The surface this binder covers on its target, a bacterial BrnT family toxin, is a stretch of beta sheet with a neighbouring helix and the start of the chain. It offers leucines and aromatic rings, with acidic loops alongside.

The target reads: MSELAFDWDDQKAKVNKRKHGISFVEAQTVFYDENARLRYDSDHSLDEERYILLGISSSLNLLVVCHIYREQDGIVRIISARKATKQEVKQYRSFSL

Our starting minibinder, 64 residues long, reads: MKKLKDLSDEEVYELAEKLVDEFSKGEDIPLAVFLLEAAKLMKENGYPDGAYPRLVRIYEKRQQ

Co-folded model of the target and the binder:
């Protein structure tokens, strides 16, 4: 079974942990939520296309994880992660049916 | 070898399912894992770059 490969900028991971309280190690576990929702991030796709994953982490937090996919080596690069807002919680629950 | 741009959305979806199903031996896998593995497998099987953006667009519409 293939496993996903992740990386990130260590500086961004530290900033994200300080700002949002979420490690990128936890954020990568969201990719394994079978009920996660994925969309293209048209507002922030400047130089590379960015994607938003909404799902539950291994720590049972509902997170919003921004990432890009590097086609060259197949690595998922995590850009940011934060807890879902109340509206995003409602979105997640309504689409789980 | 075919280019993904020459395939319809349905054909891309079916290719993704075929490639991942053979690999997963296929019980439920998370959507994000499915799309990322499909993109990787498509590249390994001679399809050009751009699979992940295309797959996300297809599945985004299906989620609605």
């Amino acid at each position: 079974m293939s496993e996903l490969a992740f990386d990130w900028d260590d500086q961004k991971a530290k900033v994200n942990k300080r700002k949002h309280g979420i490690s990128f190690v936890e954020a990568q576990t969201v990719f394994y939520d079978e009920n996660a929702r994925l969309r293209y991030d048209s507002d922030h796709s400047l130089d590379e296309e960015r994607y938003i994953l909404l799902g539950i982490s291994s720590s049972l937090n509902l997170l919003v994880v921004c990432h890009i996919y590097r086609e060259q080596d197949g690595i998922v690069r995590i850009i940011s992660a934060r807890k879902a807002t109340k509206q995003e919680v409602k979105q997640y629950r309504s689409f789980s049916l | 070898m075919k280019k993904l741009k020459d395939l319809s959305d349905e054909e891309v979806y079916e290719l993704a399912e075929k490639l991942v199903d053979e690999f997963s031996k296929g019980e439920d896998i998370p959507l994000a894992v499915f799309l990322l593995e499909a993109a990787k497998l498509m590249k390994e099987n001679g399809y050009p770059d751009g699979a992940y953006p295309r797959l996300v667009r297809i599945y985004e519409k299906r989620q609605q």

The binder's third helix sets Ala32, Val33 and Leu36 against a patch that includes the target's Leu4, Phe31 and Leu53. Its fourth helix lays Tyr52 and Val56 across target Leu38 and Tyr51. Every structure here is predicted, and every binding outcome is inferred from those predictions, never measured. We compare each design with the best so far, which I call the reference.

Following the substitution of lysine 43 to tyrosine, the binder is predicted to hold the target far less tightly. Lys43, in the third helix, hydrogen bonds to the backbone of target Glu71, while the tyrosine design finds no reliable placement. A flexible, positive side chain probably suits this acidic loop better than a stiff ring.

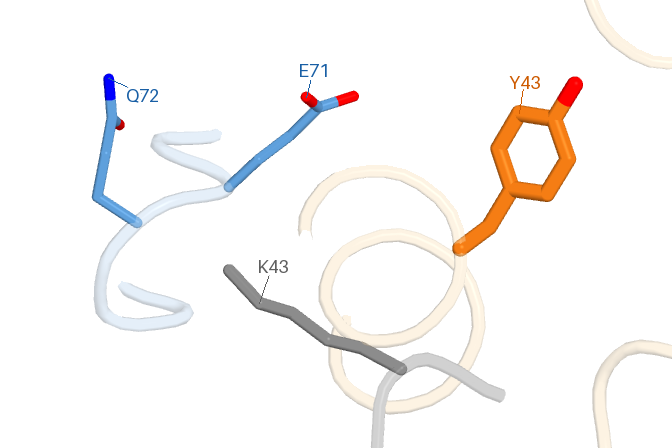
Lysine 43 to tyrosine is laid onto the earlier pose, with the old side chain gray, the new one orange, and target Glu71 and Gln72 blue. Dashes in these pictures mark polar contacts in a single prediction; the text follows the consensus of the predictions, so the two can differ.

With proline 30 to lysine and proline 53 to glutamate, predicted binding goes down sharply, and the pose becomes uncertain. The binder's Pro30 rests in a loop against target Tyr32 and Glu34, while its Pro53 grazes target Glu49, Tyr51 and Glu71. Lost packing or an added acid among acids could each be responsible.

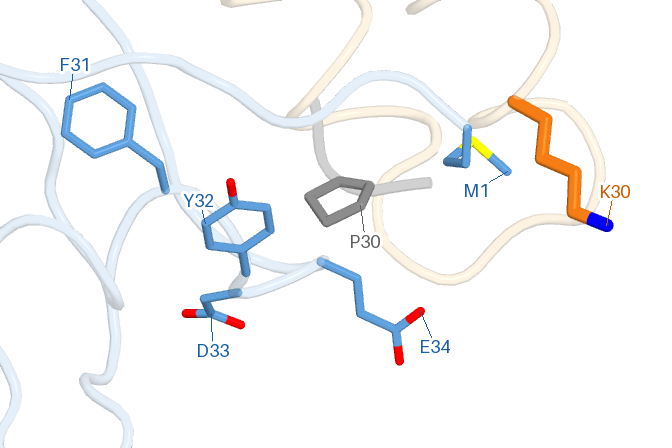
Proline 30 to lysine is overlaid on the earlier pose, near target Tyr32, Asp33 and Glu34.

Consider lysine 40 to leucine. Relative to the reference, computed affinity is lowered. Lys40 only brushes target Tyr69, so its contacts hardly explain why the model cannot place this design convincingly. Losing a positive charge near an acidic region may matter.

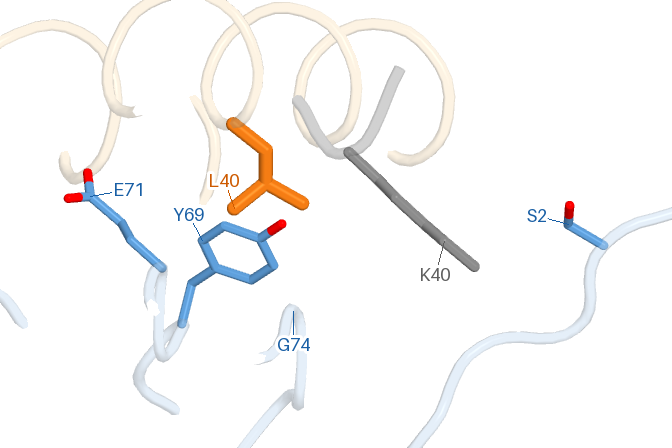
Lysine 40 to leucine is overlaid on the earlier pose, near target Tyr69 and Glu71.

After glutamate 37 to tyrosine, we expect binding about as tight as the reference's. The glutamate, in the third helix, scarcely reaches the target, whereas tyrosine lies against target Leu4 and hydrogen bonds to the backbone of Ser2. The added contacts bring no evident gain, so glutamate stays.

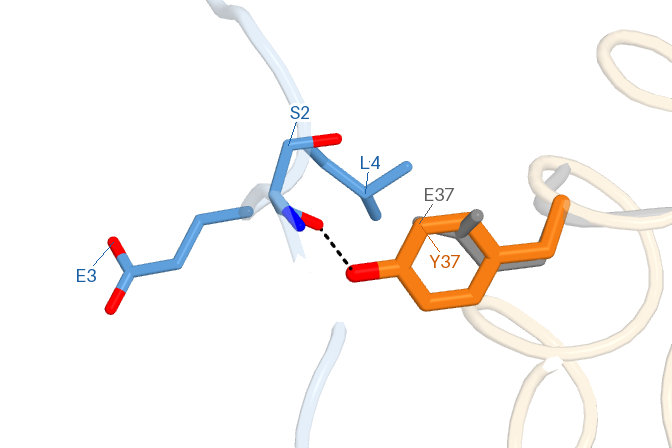
Glutamate 37 to tyrosine appears beside target Ser2, Glu3 and Leu4.

What happens with aspartate 49 to histidine? Predicted binding stays put. This binder loop holds Asp49 near target Glu71, negative beside negative. Histidine removes that pairing but makes little contact itself, and we keep the starting design.

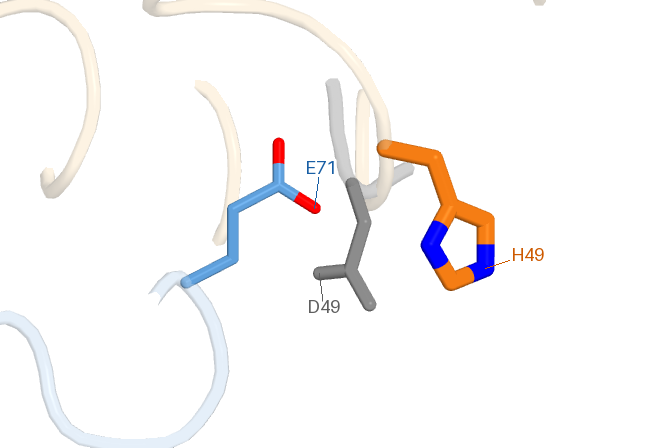
Aspartate 49 to histidine is shown with target Glu71.

Take lysine 40 to arginine together with proline 53 to alanine. Modelled affinity is raised, and this becomes the reference. The contacts say little about why: Arg40 still brushes target Tyr69, and Ala53 skims target Glu49 and Tyr51. Alanine may suit the fourth helix, and arginine preserves the charge, but we cannot credit either alone.

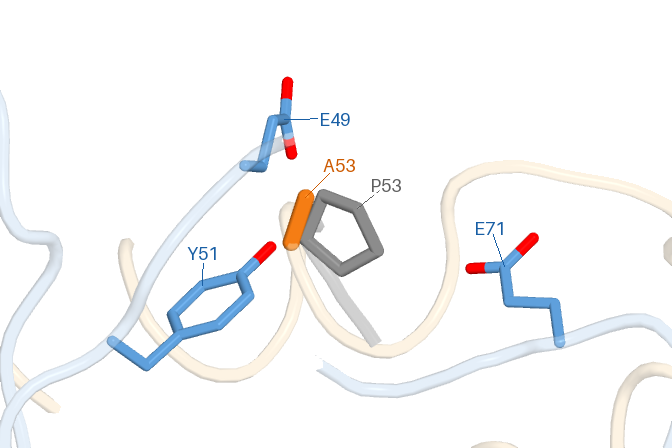
Proline 53 to alanine is shown with target Glu49, Tyr51 and Glu71.

Following aspartate 49 to lysine, the binder is predicted to hold on about as tightly as this new reference. Despite its opposite charge, lysine hardly meets target Glu71, and the binder's Ala51 loses a backbone hydrogen bond to that residue. Charge at 49 seems to matter little, and aspartate remains.

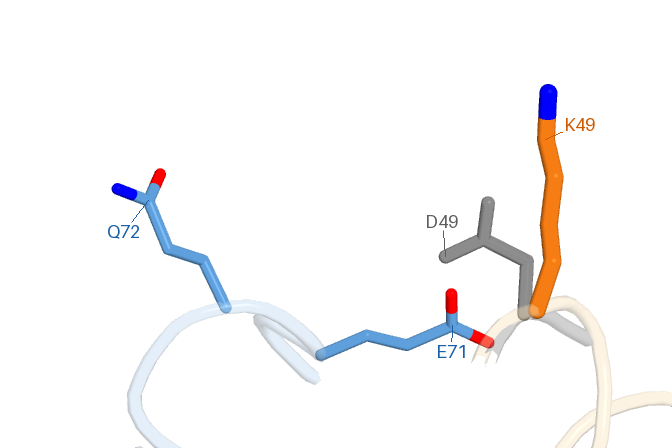
Aspartate 49 to lysine appears beside target Glu71 and Gln72.

With proline 48 to aspartate, computed binding goes up, and we carry the substitution forward. Pro48 grazes target Glu71, while the aspartate has no lasting contact. Its neighbour Asp49 now leans on Glu71, although the binder loses hydrogen bonds from Ala51 to Glu71 and from Gln63 to the backbone of target Leu38. Perhaps the loop settles differently, but the contacts give no clear explanation.

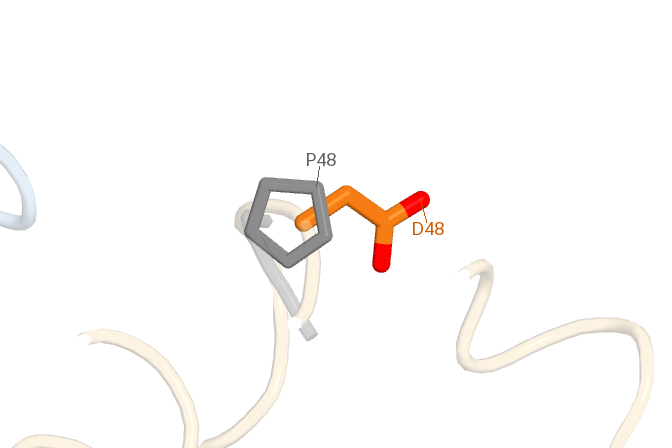
Proline 48 to aspartate is shown with no target residue close enough to draw.

Now consider phenylalanine 23 to tyrosine. Predicted affinity is essentially neither raised nor lowered. From the second helix, phenylalanine touches target Met1 and Ser2, while tyrosine retains only Ser2. That Met1 contact appears dispensable, and the reference stands.

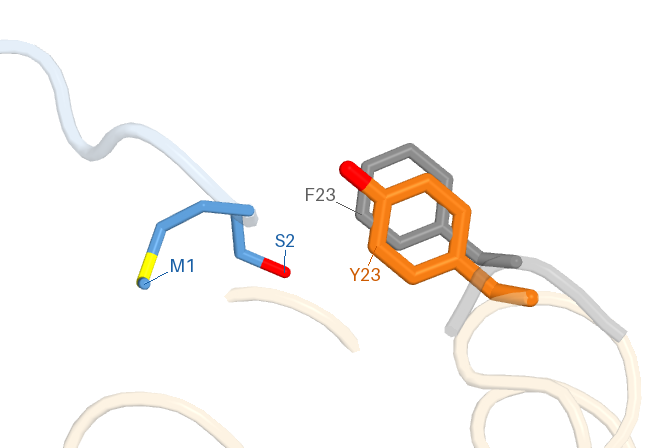
Phenylalanine 23 to tyrosine appears beside target Met1 and Ser2.

After valine 33 to tryptophan, the binder is expected to bind more tightly. In the reference, Val33 rests only on target Tyr32. Tryptophan keeps that contact, reaches Met1 and Leu4, and hydrogen bonds to the backbone of Ser2, so its broad ring plausibly fills space that valine leaves open. Meanwhile, binder Glu22 engages target Met1, binder Phe23 releases Met1 and Ser2, and binder Asp28 meets target Glu34. We keep the tryptophan.

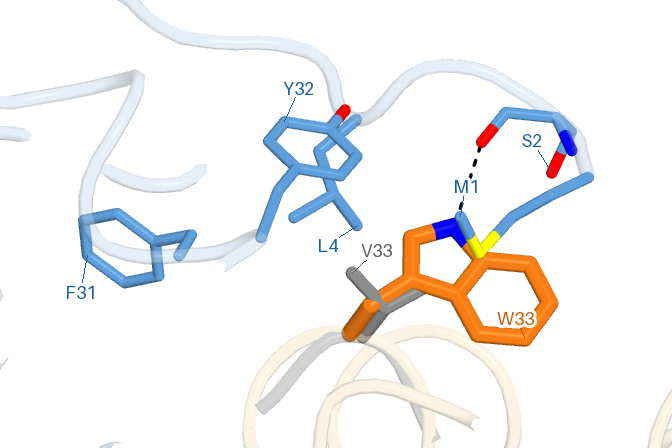
Valine 33 to tryptophan is shown among target Met1, Ser2, Leu4 and Tyr32.

What happens with alanine 32 to tryptophan? Predicted binding falls steeply. The alanine's methyl group sits against target Phe31 and Leu53, and with tryptophan no dependable pose emerges. There is probably no room here for so large a ring.

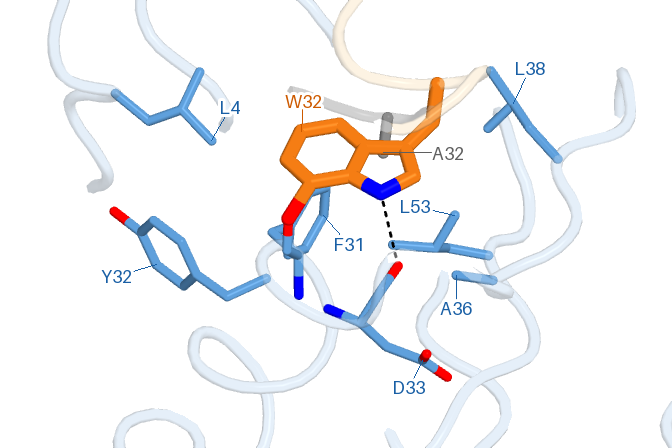
Alanine 32 to tryptophan is shown among target Phe31, Leu38 and Leu53.

Take alanine 32 to glycine with tyrosine 59 to arginine. Modelled affinity is greatly lowered, and the placement is unreliable. Glycine removes the methyl facing target Phe31 and Leu53 and may loosen the helix. Binder Tyr59 has no consistent target contact in the reference, but its replacement could still contribute.

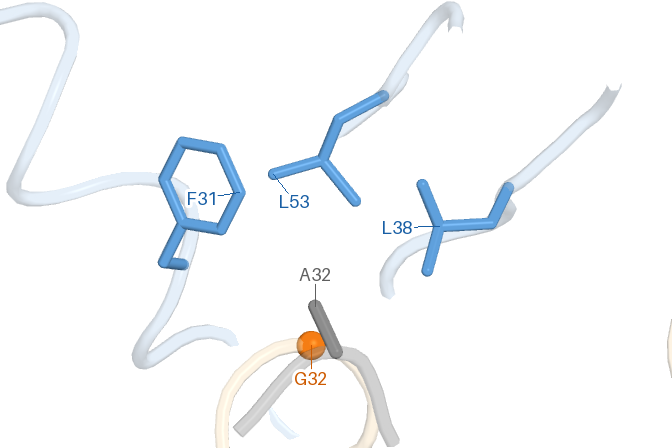
Alanine 32 to glycine appears beside target Phe31, Leu38 and Leu53.

Following aspartate 28 to leucine and glutamate 60 to glutamine, the binder is predicted to bind far less tightly, with no trustworthy pose. Its loop residue Asp28 touches target Glu34 despite their like charges, and its Glu60, in the fourth helix, lies against target Arg39. Losing attraction to that arginine is one possible cause, though the substitutions cannot be separated.

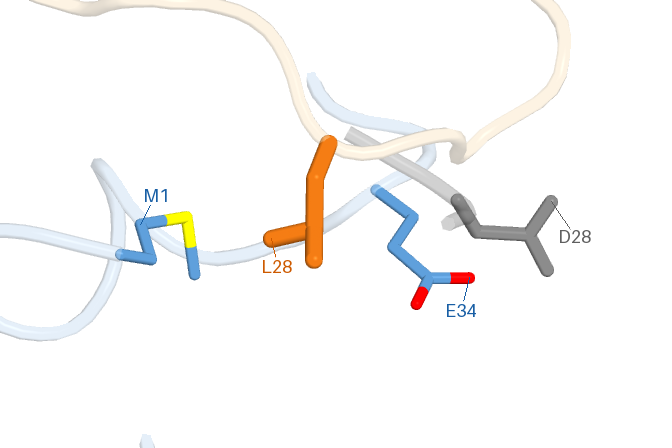
Aspartate 28 to leucine is overlaid on the earlier pose, near target Met1 and Glu34.

With glutamate 22 to proline and alanine 39 to phenylalanine, computed binding drops a long way, and the docking becomes uncertain. Glu22 touches target Met1 and hydrogen bonds to its backbone, while Ala39 sits against target Tyr69. Proline could disrupt the second helix, phenylalanine could crowd Tyr69, or both.

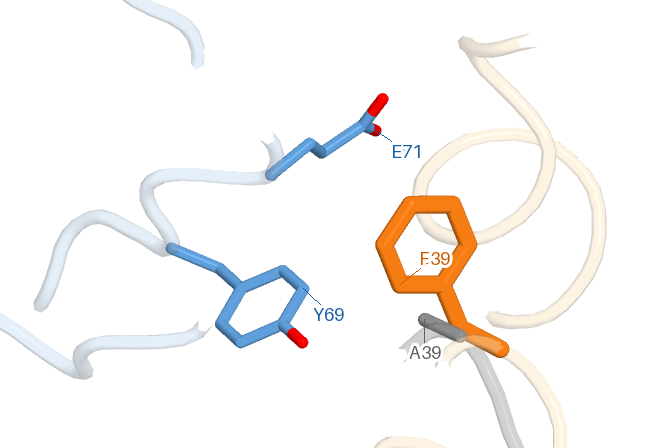
Alanine 39 to phenylalanine is shown with target Tyr69 and Glu71.

Consider leucine 31 to isoleucine. Predicted affinity is raised, giving us a new reference. Early in the third helix, leucine skims target Asp33 and Ala36, whereas isoleucine skims Ala36 and Leu38. Binder Pro30 also gains contact with target Asp33, so the different branching may help by reseating a neighbour.

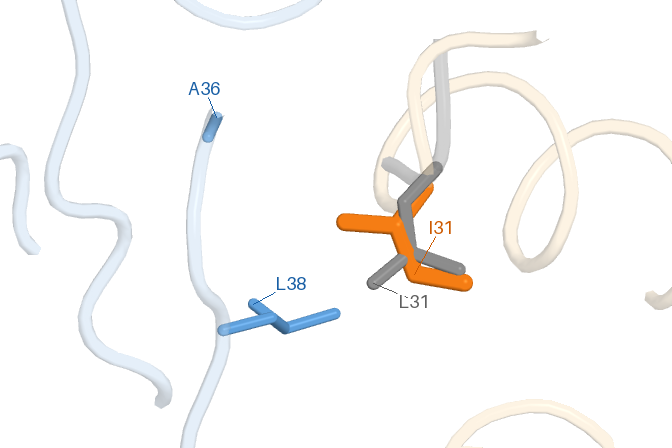
Leucine 31 to isoleucine appears beside target Ala36 and Leu38.

After proline 30 to tyrosine, we expect much weaker binding. Pro30 now nestles against target Met1, Tyr32, Asp33 and Glu34, and the tyrosine design cannot be placed with confidence. Proline's compact ring probably both fits this spot and steadies the loop.

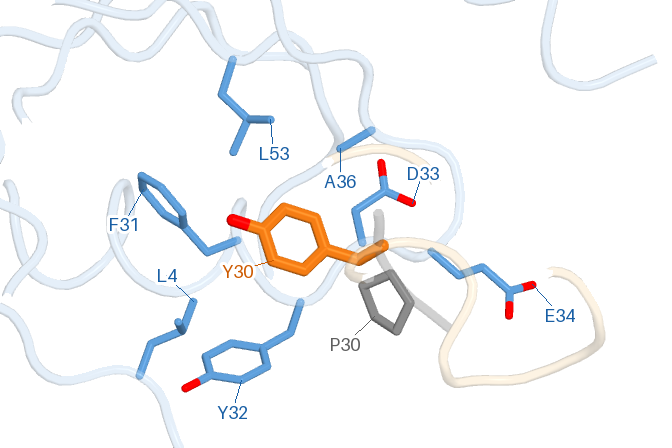
Proline 30 to tyrosine is shown among target Phe31, Tyr32, Asp33 and Glu34.

The best design overall, then, reads: MKKLKDLSDEEVYELAEKLVDEFSKGEDIPIAWFLLEAARLMKENGYDDGAYARLVRIYEKRQQ

It carries leucine 31 to isoleucine, valine 33 to tryptophan, lysine 40 to arginine, proline 48 to aspartate and proline 53 to alanine. Its interface is confidently modelled, and its predicted binding is far better than the starting design's.

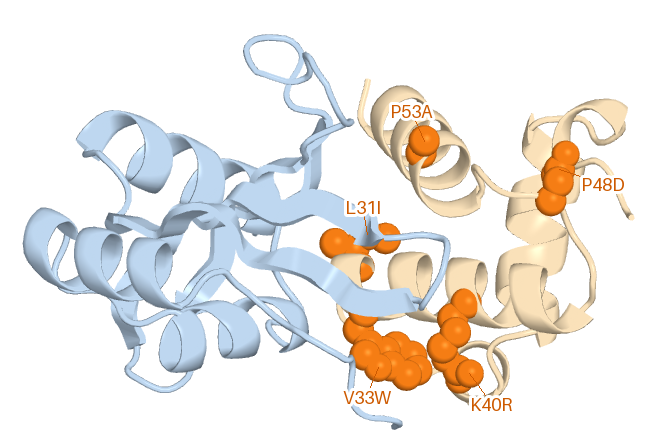
The final complex shows the target in pale blue, the binder in pale orange, and side chains that differ from the start as orange spheres.

So what does this target want? The predictions favor a hydrophobic third helix with carefully matched sizes: a small alanine at 32 against target Phe31 and Leu53, and a large tryptophan at 33 reaching the start of the target chain, preceded by proline at 30 and isoleucine at 31. The binder's Leu36, Tyr52 and Val56 also carry the modelled interface, although no substitution tests them.

Around that core, the predictions favor lysine at 43, aspartate at 48, and arginine at 40 together with alanine at 53. Keeping the binder's small Ala39 and acidic Glu60 looks prudent, on the evidence of paired substitutions only. They argue against bulky rings at 30, 32 or 43 and against leucine at 40, and they offer no clear reward for removing the negative charge at 49.